Designing a minibinder against a Chryseobacterium DUF6876 protein

The starting design was a 90-residue helical minibinder that rested its second and third helices against a DUF6876 domain-containing protein from Chryseobacterium. All structures and binding changes described here came from computer modelling of the interface, and none was measured.

Target sequence: MNSNNRTSANDLYNVYLVPEELHGYKDGYEFTEGVYDITTYENCLWLFDLILDQKTDADPETQIWCLKRMKQDFFMLTCKNKEGRKCAEIKNVEACFYFDDLTIIKKGKLFCLPIEENIY

Starting binder sequence: PEELVEILKDFLERVEKATDPQEKERIIAEAKREIRDVMQEMYFEAEEELEEMLESGEITEEEFYEAYFEVQEENYELRFRLYTFVESFQ

The predicted pose of the binder on its target:
């Protein structure tokens, strides 16, 4: 189990049960406490910059961004809307990231973790 | 580490006394946050030690990355096991 199967990042970043003050990021974007922590401790700001580069802000709907390890240090990043329709797909993302996957919820300019979706 | 043992002892005493699910949920969440803080401090301390060894020439770059990934894996595996343990009381 442990030799080549790592946990989801969301399984270790799951202690965010109450709303906290939001953290500012570039261009008016904001991070919840959970997103702020994971970017700080997992050094994954690059992921959020990659998401922003997709220029999906014109759609006000909730976006579900999933980073998933495909092979070794290569990941796929996908975005789906609430209906499950894929609206972005980036293949062959090379990254130094410990976990096998991470899901981020984007609501307009707010990034949050799934556990935080309904408390802000 | 001695801090983790103290966290777990306190957790066990508190969760044994808890009578409703909401109180148990709070106790579990608090234990996880305390575990997180200790594990993150241990991780940063280990990373800093490896960086110092690399800068001093005590280890090569290859040795640094090998040790770094081992520290990372051990840290997260222990944290996951500790989270699973406390969650089992829910």
């Amino acid at each position: 189990m442990n030799s080549n199967n790592r946990t989801s990042a969301n399984d270790l970043y799951n202690v965010y049960l109450v709303p906290e003050e939001l953290h500012g990021y570039k261009d008016g974007y904001e991070f919840t406490e959970g997103v702020y922590d994971i970017t700080t401790y997992e050094n994954c700001l690059w992921l959020f910059d990659l998401i922003l580069d997709q220029k999906t802000d014109a759609d006000p709907e909730t976006q579900i961004w999933c980073l998933k390890r495909m092979k070794q240090d290569f990941f796929m990043l996908t975005c789906k809307n609430k209906e499950g329709r894929k609206c972005a797909e980036i293949k062959n993302v090379e990254a130094c990231f410990y976990f096998d996957d991470l899901t981020i919820i984007k609501k307009g300019k707010l990034f949050c973790l799934p556990i935080e979706e309904n408390i802000y | 580490p001695e801090e983790l043992v103290e966290i777990l002892k306190d957790f066990l005493e508190r969760v044994e006394k808890a009578t409703d699910p909401q109180e148990k949920e709070r106790i579990i969440a608090e234990a996880k946050r305390e575990i997180r803080d200790v594990m993150q401090e241990m991780y940063f301390e280990a990373e800093e030690e490896l960086e110092e060894m690399l800068e001093s020439g005590e280890i090569t770059e290859e040795e640094f990355y090998e040790a770094y990934f081992e520290v990372q894996e051990e840290n997260y595996e222990l944290r996951f096991r500790l989270y699973t343990f406390v969650e089992s009381f829910q």

On binder helix 2, K32 and R33 lay against target V15, R36 formed a salt bridge with target D37, and Q40 met target Y41. On helix 3, Y76, R79, F80 and Y83 gathered around target L12. Binder Y76 also reached target Y98 and F99 and hydrogen-bonded to target E42. All substitutions were in the binder, and each round was compared with the template, the best design up to that point.

Round 1 combined R33E and F80W and ranked worse than the starting design, which remained the template. Binder R33 had touched target V15, and F80 had touched target T7 and L12. The variant could not be placed reliably, so it was unclear whether the reversed charge, the larger ring or both were responsible.

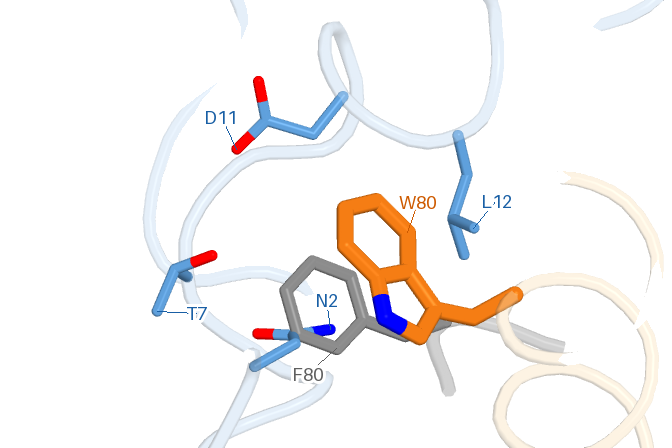
F80W near target N2, T7, D11 and L12, with the old side chain in gray, the new one in orange and target residues in blue. Each close-up shows one of several predicted models, with close polar atoms joined by dashes; the discussion ignores those that don't recur across predictions.

In round 2, R36M with E73D was predicted to strengthen binding greatly, and the pair entered the template. Binder position 36 traded its salt bridge with target D37 for contact with target Y13, whose ring suits a flexible, nonpolar methionine. Binder E73 had only grazed the target, whereas the shorter D73 paired with target R6 and hydrogen-bonded to target Y98. Binder R33 also gained salt bridges to target E20 and E33. Either substitution could have driven the gain.

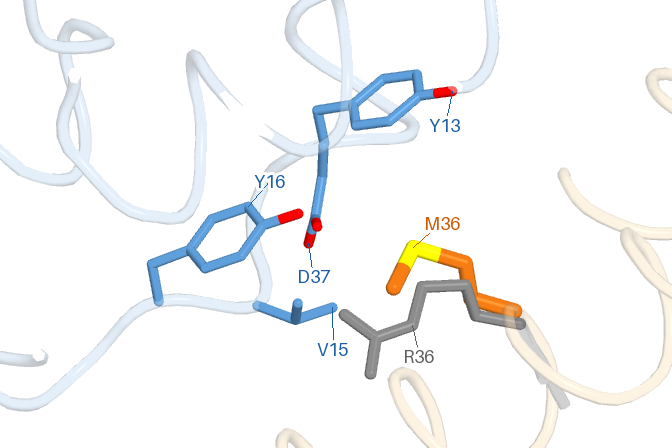
R36M beside target Y13, V15, Y16 and D37.

Round 3 tested F44V, which left the ranking about the same and was not kept. Neither side chain at this helix 2 position made lasting contact with the target, although binder M36 now also reached target Y41.

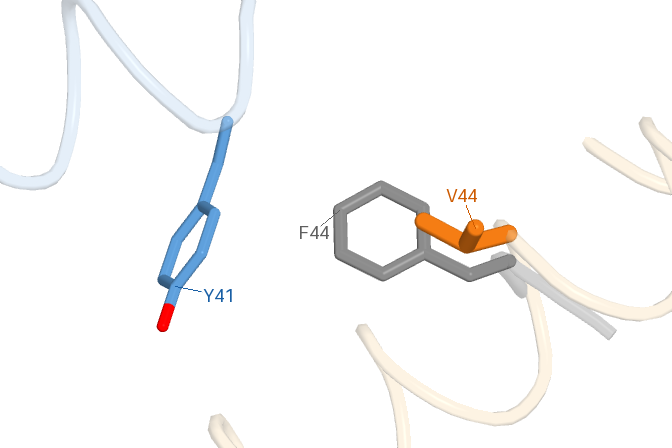
F44V with target Y41.

R33E and Y83G, in round 4, were computed to be strongly unfavorable and were dropped. Binder R33 had lain along target V15 and Y16 while pairing with target E20 and E33, and binder Y83 had covered target L12. No dependable pose emerged. Glutamate may have been repelled by those acids, while glycine removed a ring and tends to loosen helices.

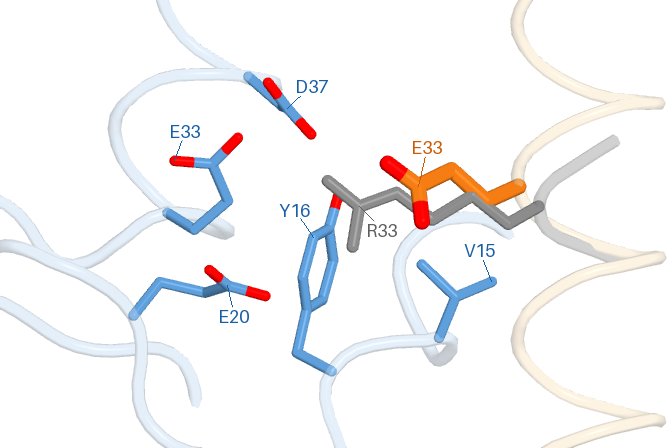
R33E among target V15, Y16, E20, E33 and D37.

Round 5 paired E25F with M36N and was predicted to destabilize the complex, so the template stood. Binder position 25 touched target L17 with either side chain, but the short, polar N36 lost methionine's contact with target Y13. Binder R79 also lost a hydrogen bond to the backbone of target L12. The contacts pointed more toward position 36, without isolating it.

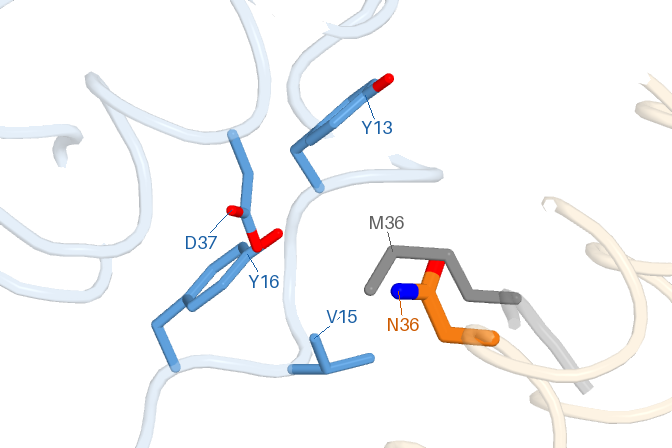
M36N near target Y13, V15, Y16 and D37.

With R33V and D37E, round 6 ranked worse and was set aside. Binder V33 still touched target V15 but gave up target Y16 and the salt bridges to target E20 and E33. Binder position 37 only brushed target Y41 before and after, so losing the long, positive arginine was the likelier cause.

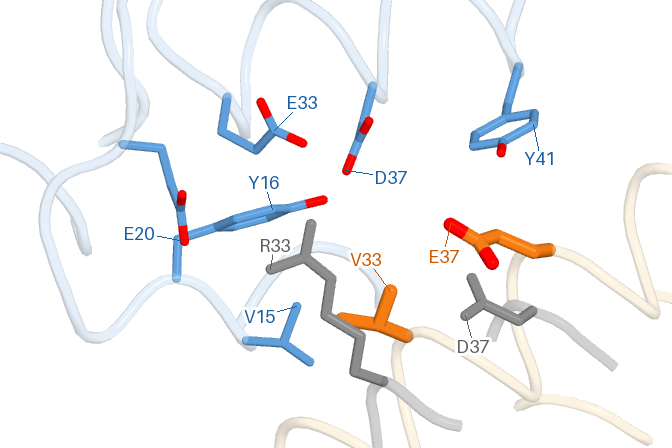
R33V and D37E with target V15, Y16, E20, E33, D37 and Y41.

Round 7 introduced K24R and Q40K, with essentially no predicted effect on binding, and neither was retained. Binder position 24 stayed clear of the target, and K40 leaned on target Y41 as the glutamine had.

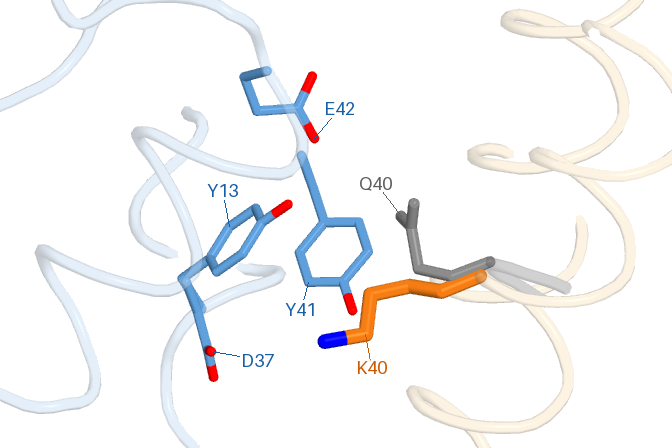
Q40K near target Y13, D37, Y41 and E42.

A29L and K32H followed in round 8, ranked far worse and were discarded. Binder A29 had sat against target L17, while K32 had touched target V15 and hydrogen-bonded to target N14. Leucine may have crowded a spot that fitted alanine, or histidine may have suited its neighbors poorly, but the pose was too uncertain to tell.

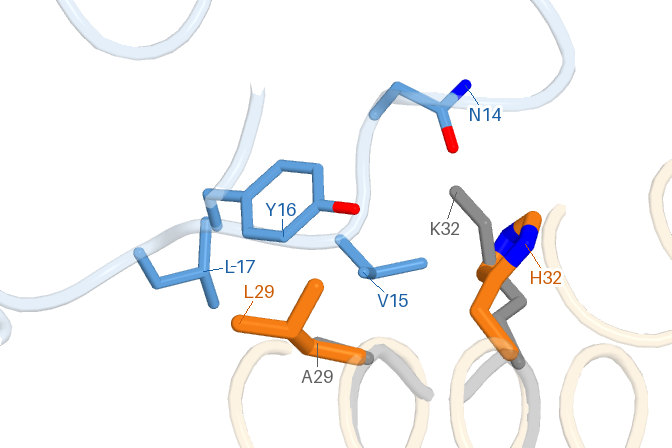
K32H and A29L, with the variant laid onto the earlier design's pose, near target N14, V15, Y16 and L17.

In round 9, K32F alone was predicted to stabilize the complex greatly and joined the template. Binder position 32 gave up its hydrogen bond to target N14, and the new ring settled among target L12, Y13, V15 and Y16. This nonpolar and aromatic patch probably rewarded a fully hydrophobic side chain. The binder also shifted, bringing its Q22, E25 and R26 onto target V18. Binder A29 left target L17, and binder R33 left target V15 and E20.

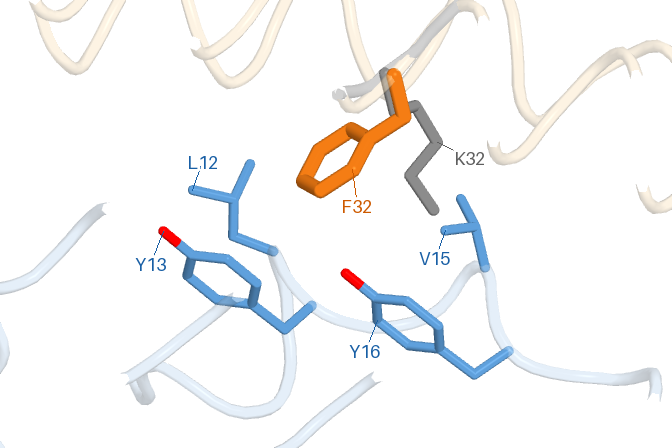
K32F, with the old binder laid onto the new pose, among target L12, Y13, V15 and Y16.

Round 10 brought Q40K with F44I, a pair computed to be very unfavorable and not adopted. Binder K40 stayed against target Y41 but lacked the hydrogen bond that Q40 now made to the backbone of target T40. Binder Q72 also lost a hydrogen bond to target R6, and position 44 remained out of contact. Q40K had been tolerated in round 7, so the shifted pose may have mattered, but these small contact changes did not fully explain the drop.

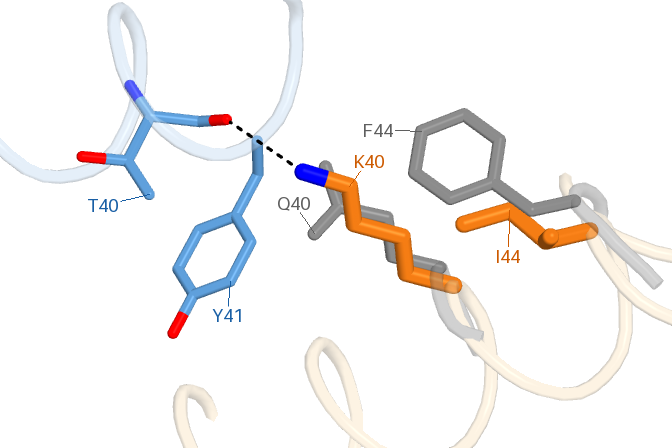
Q40K and F44I with target T40 and Y41.

R33E with Y76W, in round 11, was predicted to weaken binding sharply, leaving the template unchanged. Binder R33 had by then been pairing with target E33 and D37, while Y76 had hydrogen-bonded to target E42 and nestled against target Y98 and F99. As with every variant carrying R33E, no trustworthy pose was found. Charge repulsion was a plausible cause, though tryptophan also added bulk and removed the tyrosine hydroxyl.

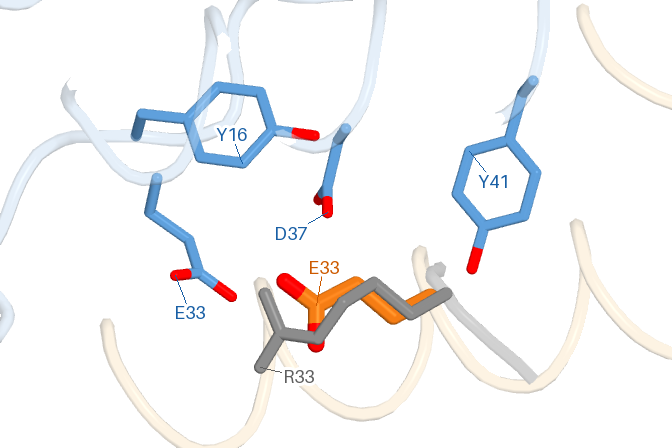
R33E near target Y16, E33, D37 and Y41.

Round 12 made M39A and T84D, ranked better and became the template. Binder position 39 had no lasting target contact in either form. On helix 3, T84 had also been out of contact, but the negative D84 formed a salt bridge with target R6. Binder F80 gained contact with that arginine as binder Q72 lost its hydrogen bond to it. The new charge pair was the most visible explanation, though M39A could have helped indirectly.

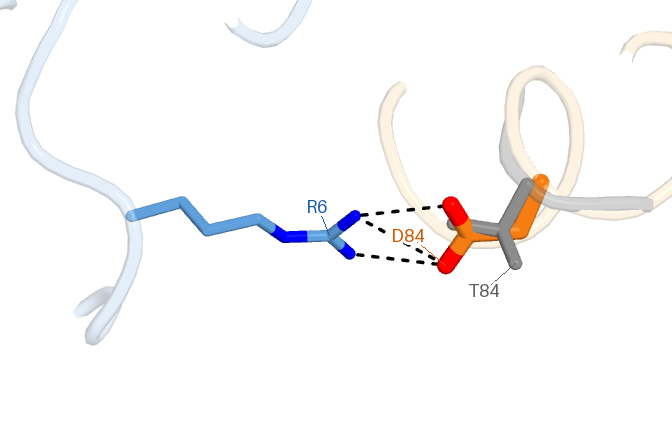
T84D beside target R6.

In round 13, M36K and Q90N were predicted to destabilize the complex severely and were rejected. Binder M36 had been tucked against target L12, Y13 and Y41, whereas lysine turned toward target Y16 and paired with target E33 and D37. The binder shifted, its Q22 and E25 left target V18, and the shorter N90 at its tail lost target L17. The new salt bridges apparently did not repay the lost packing.

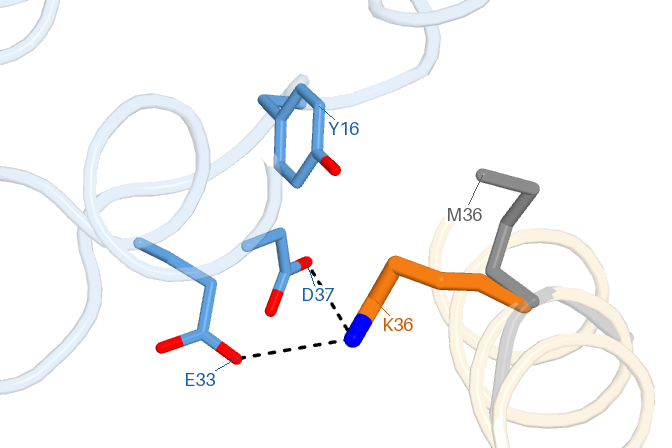
M36K, with the old binder laid onto the new pose, near target Y16, E33 and D37.

Round 14 combined M36K with E77G, ranked far worse and was not carried forward. Lysine again abandoned methionine's partners, this time for target Y16 and a salt bridge with target D37, and the binder again slid off target V18. Binder position 77 merely skimmed the target's N-terminal loop in either form. The repeated pattern suggested that position 36 needed a nonpolar side chain.

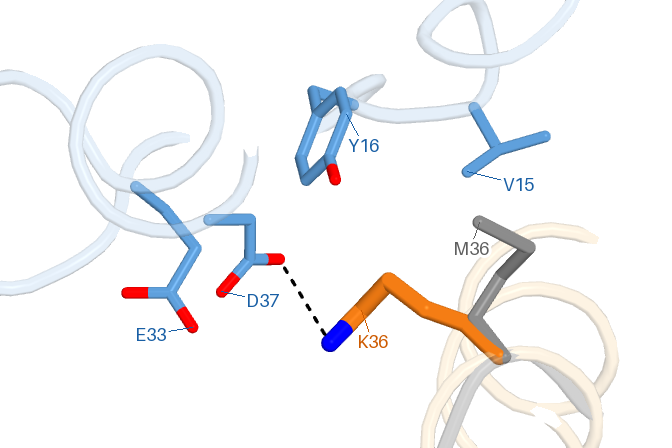
M36K, with the old binder laid onto the new pose, near target V15, Y16, E33 and D37.

E77G and R79K made little difference to the ranking in round 15, and the template was kept. Binder G77 lost a faint contact with target N4, while K79 still touched target L12 but lacked arginine's salt bridge to target E42. Binder Q40 also lost its hydrogen bond to target T40, and binder D73 gained one to target Y98. Neither lost bond seemed essential here, and the tolerance of E77G pointed further toward M36K as the problem in round 14.

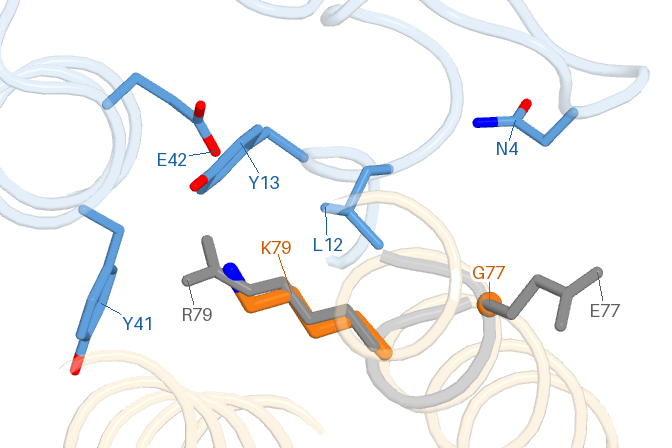
R79K and E77G with target N4, L12, Y13, Y41 and E42.

Round 16 tested F80S alone, which was predicted to weaken binding greatly and was dropped. The ring of binder F80 had filled the space among target N4, R6, D11, L12 and F99, while the small, polar serine hardly reached L12. The salt bridge from binder D84 to target R6 also disappeared, suggesting that the ring both buried surface and helped position that arginine.

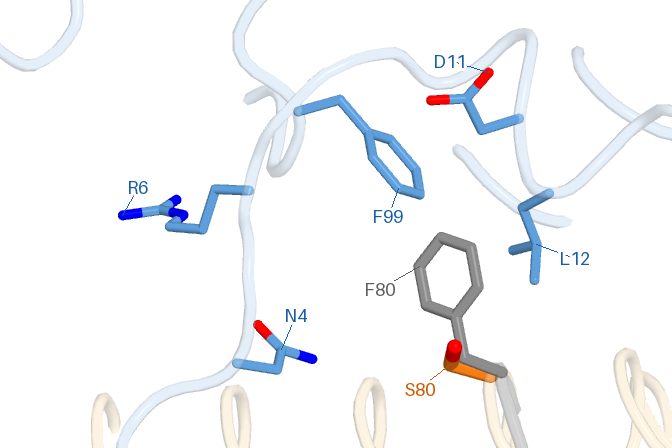
F80S among target N4, R6, D11, L12 and F99.

In round 17, Q72K with F80S was computed to be highly unfavorable, and the template stayed. Binder K72 lost glutamine's contact with target Y98, and S80 only brushed target N5 and L12. Binder M36 and R79 came away from target L12, and the D84 salt bridge broke again. Since F80S had ranked far worse by itself, any added cost of Q72K was unclear.

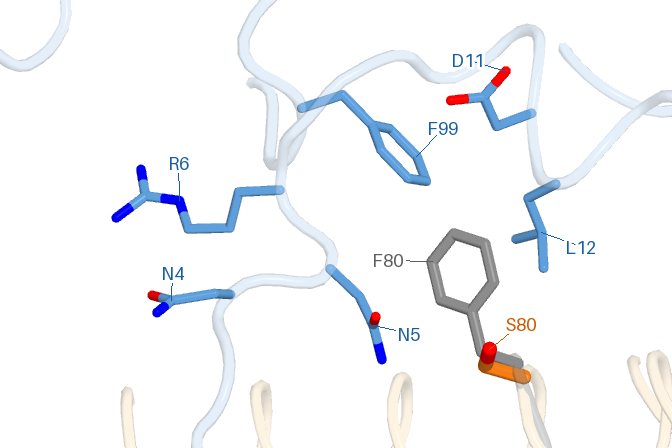
F80S among target N4, N5, R6, D11, L12 and F99.

The best design overall came from round 12 and carried K32F, R36M, M39A, E73D and T84D. It ranked far better than the start, and its interface was predicted with confidence.

Final binder sequence: PEELVEILKDFLERVEKATDPQEKERIIAEAFREIMDVAQEMYFEAEEELEEMLESGEITEEEFYEAYFEVQDENYELRFRLYDFVESFQ

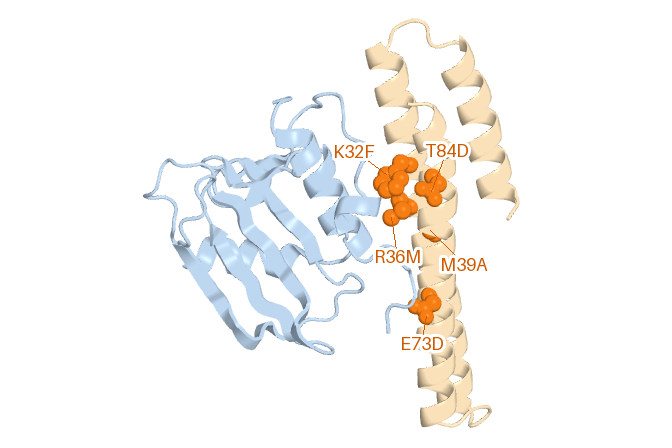
The whole final complex, with the target in pale blue, the binder in pale orange and the side chains that differ from the start as orange spheres.

The predictions favored a binder that covered target L12, Y13, V15 and Y16 with large nonpolar side chains. The clearest evidence was for phenylalanine at binder positions 32 and 80, each tested by a single substitution. Methionine at 36, against target L12, Y13 and Y41, was supported by several paired substitutions. Binder Y76 and Y83 extended this surface, though neither was changed alone.

Around that core, the predictions favored arginine at binder 33, facing acidic target E33 and D37, and aspartate at 84, facing target R6. Aspartate at 73, which ended up hydrogen-bonded to target S3, was also retained. All of these charge preferences rested on paired substitutions. The choices to avoid were an acid or valine at 33, a charged or short polar side chain at 36, and a small polar one at 80. Throughout, salt bridges appeared to help when they added to the nonpolar packing, but not when they replaced it.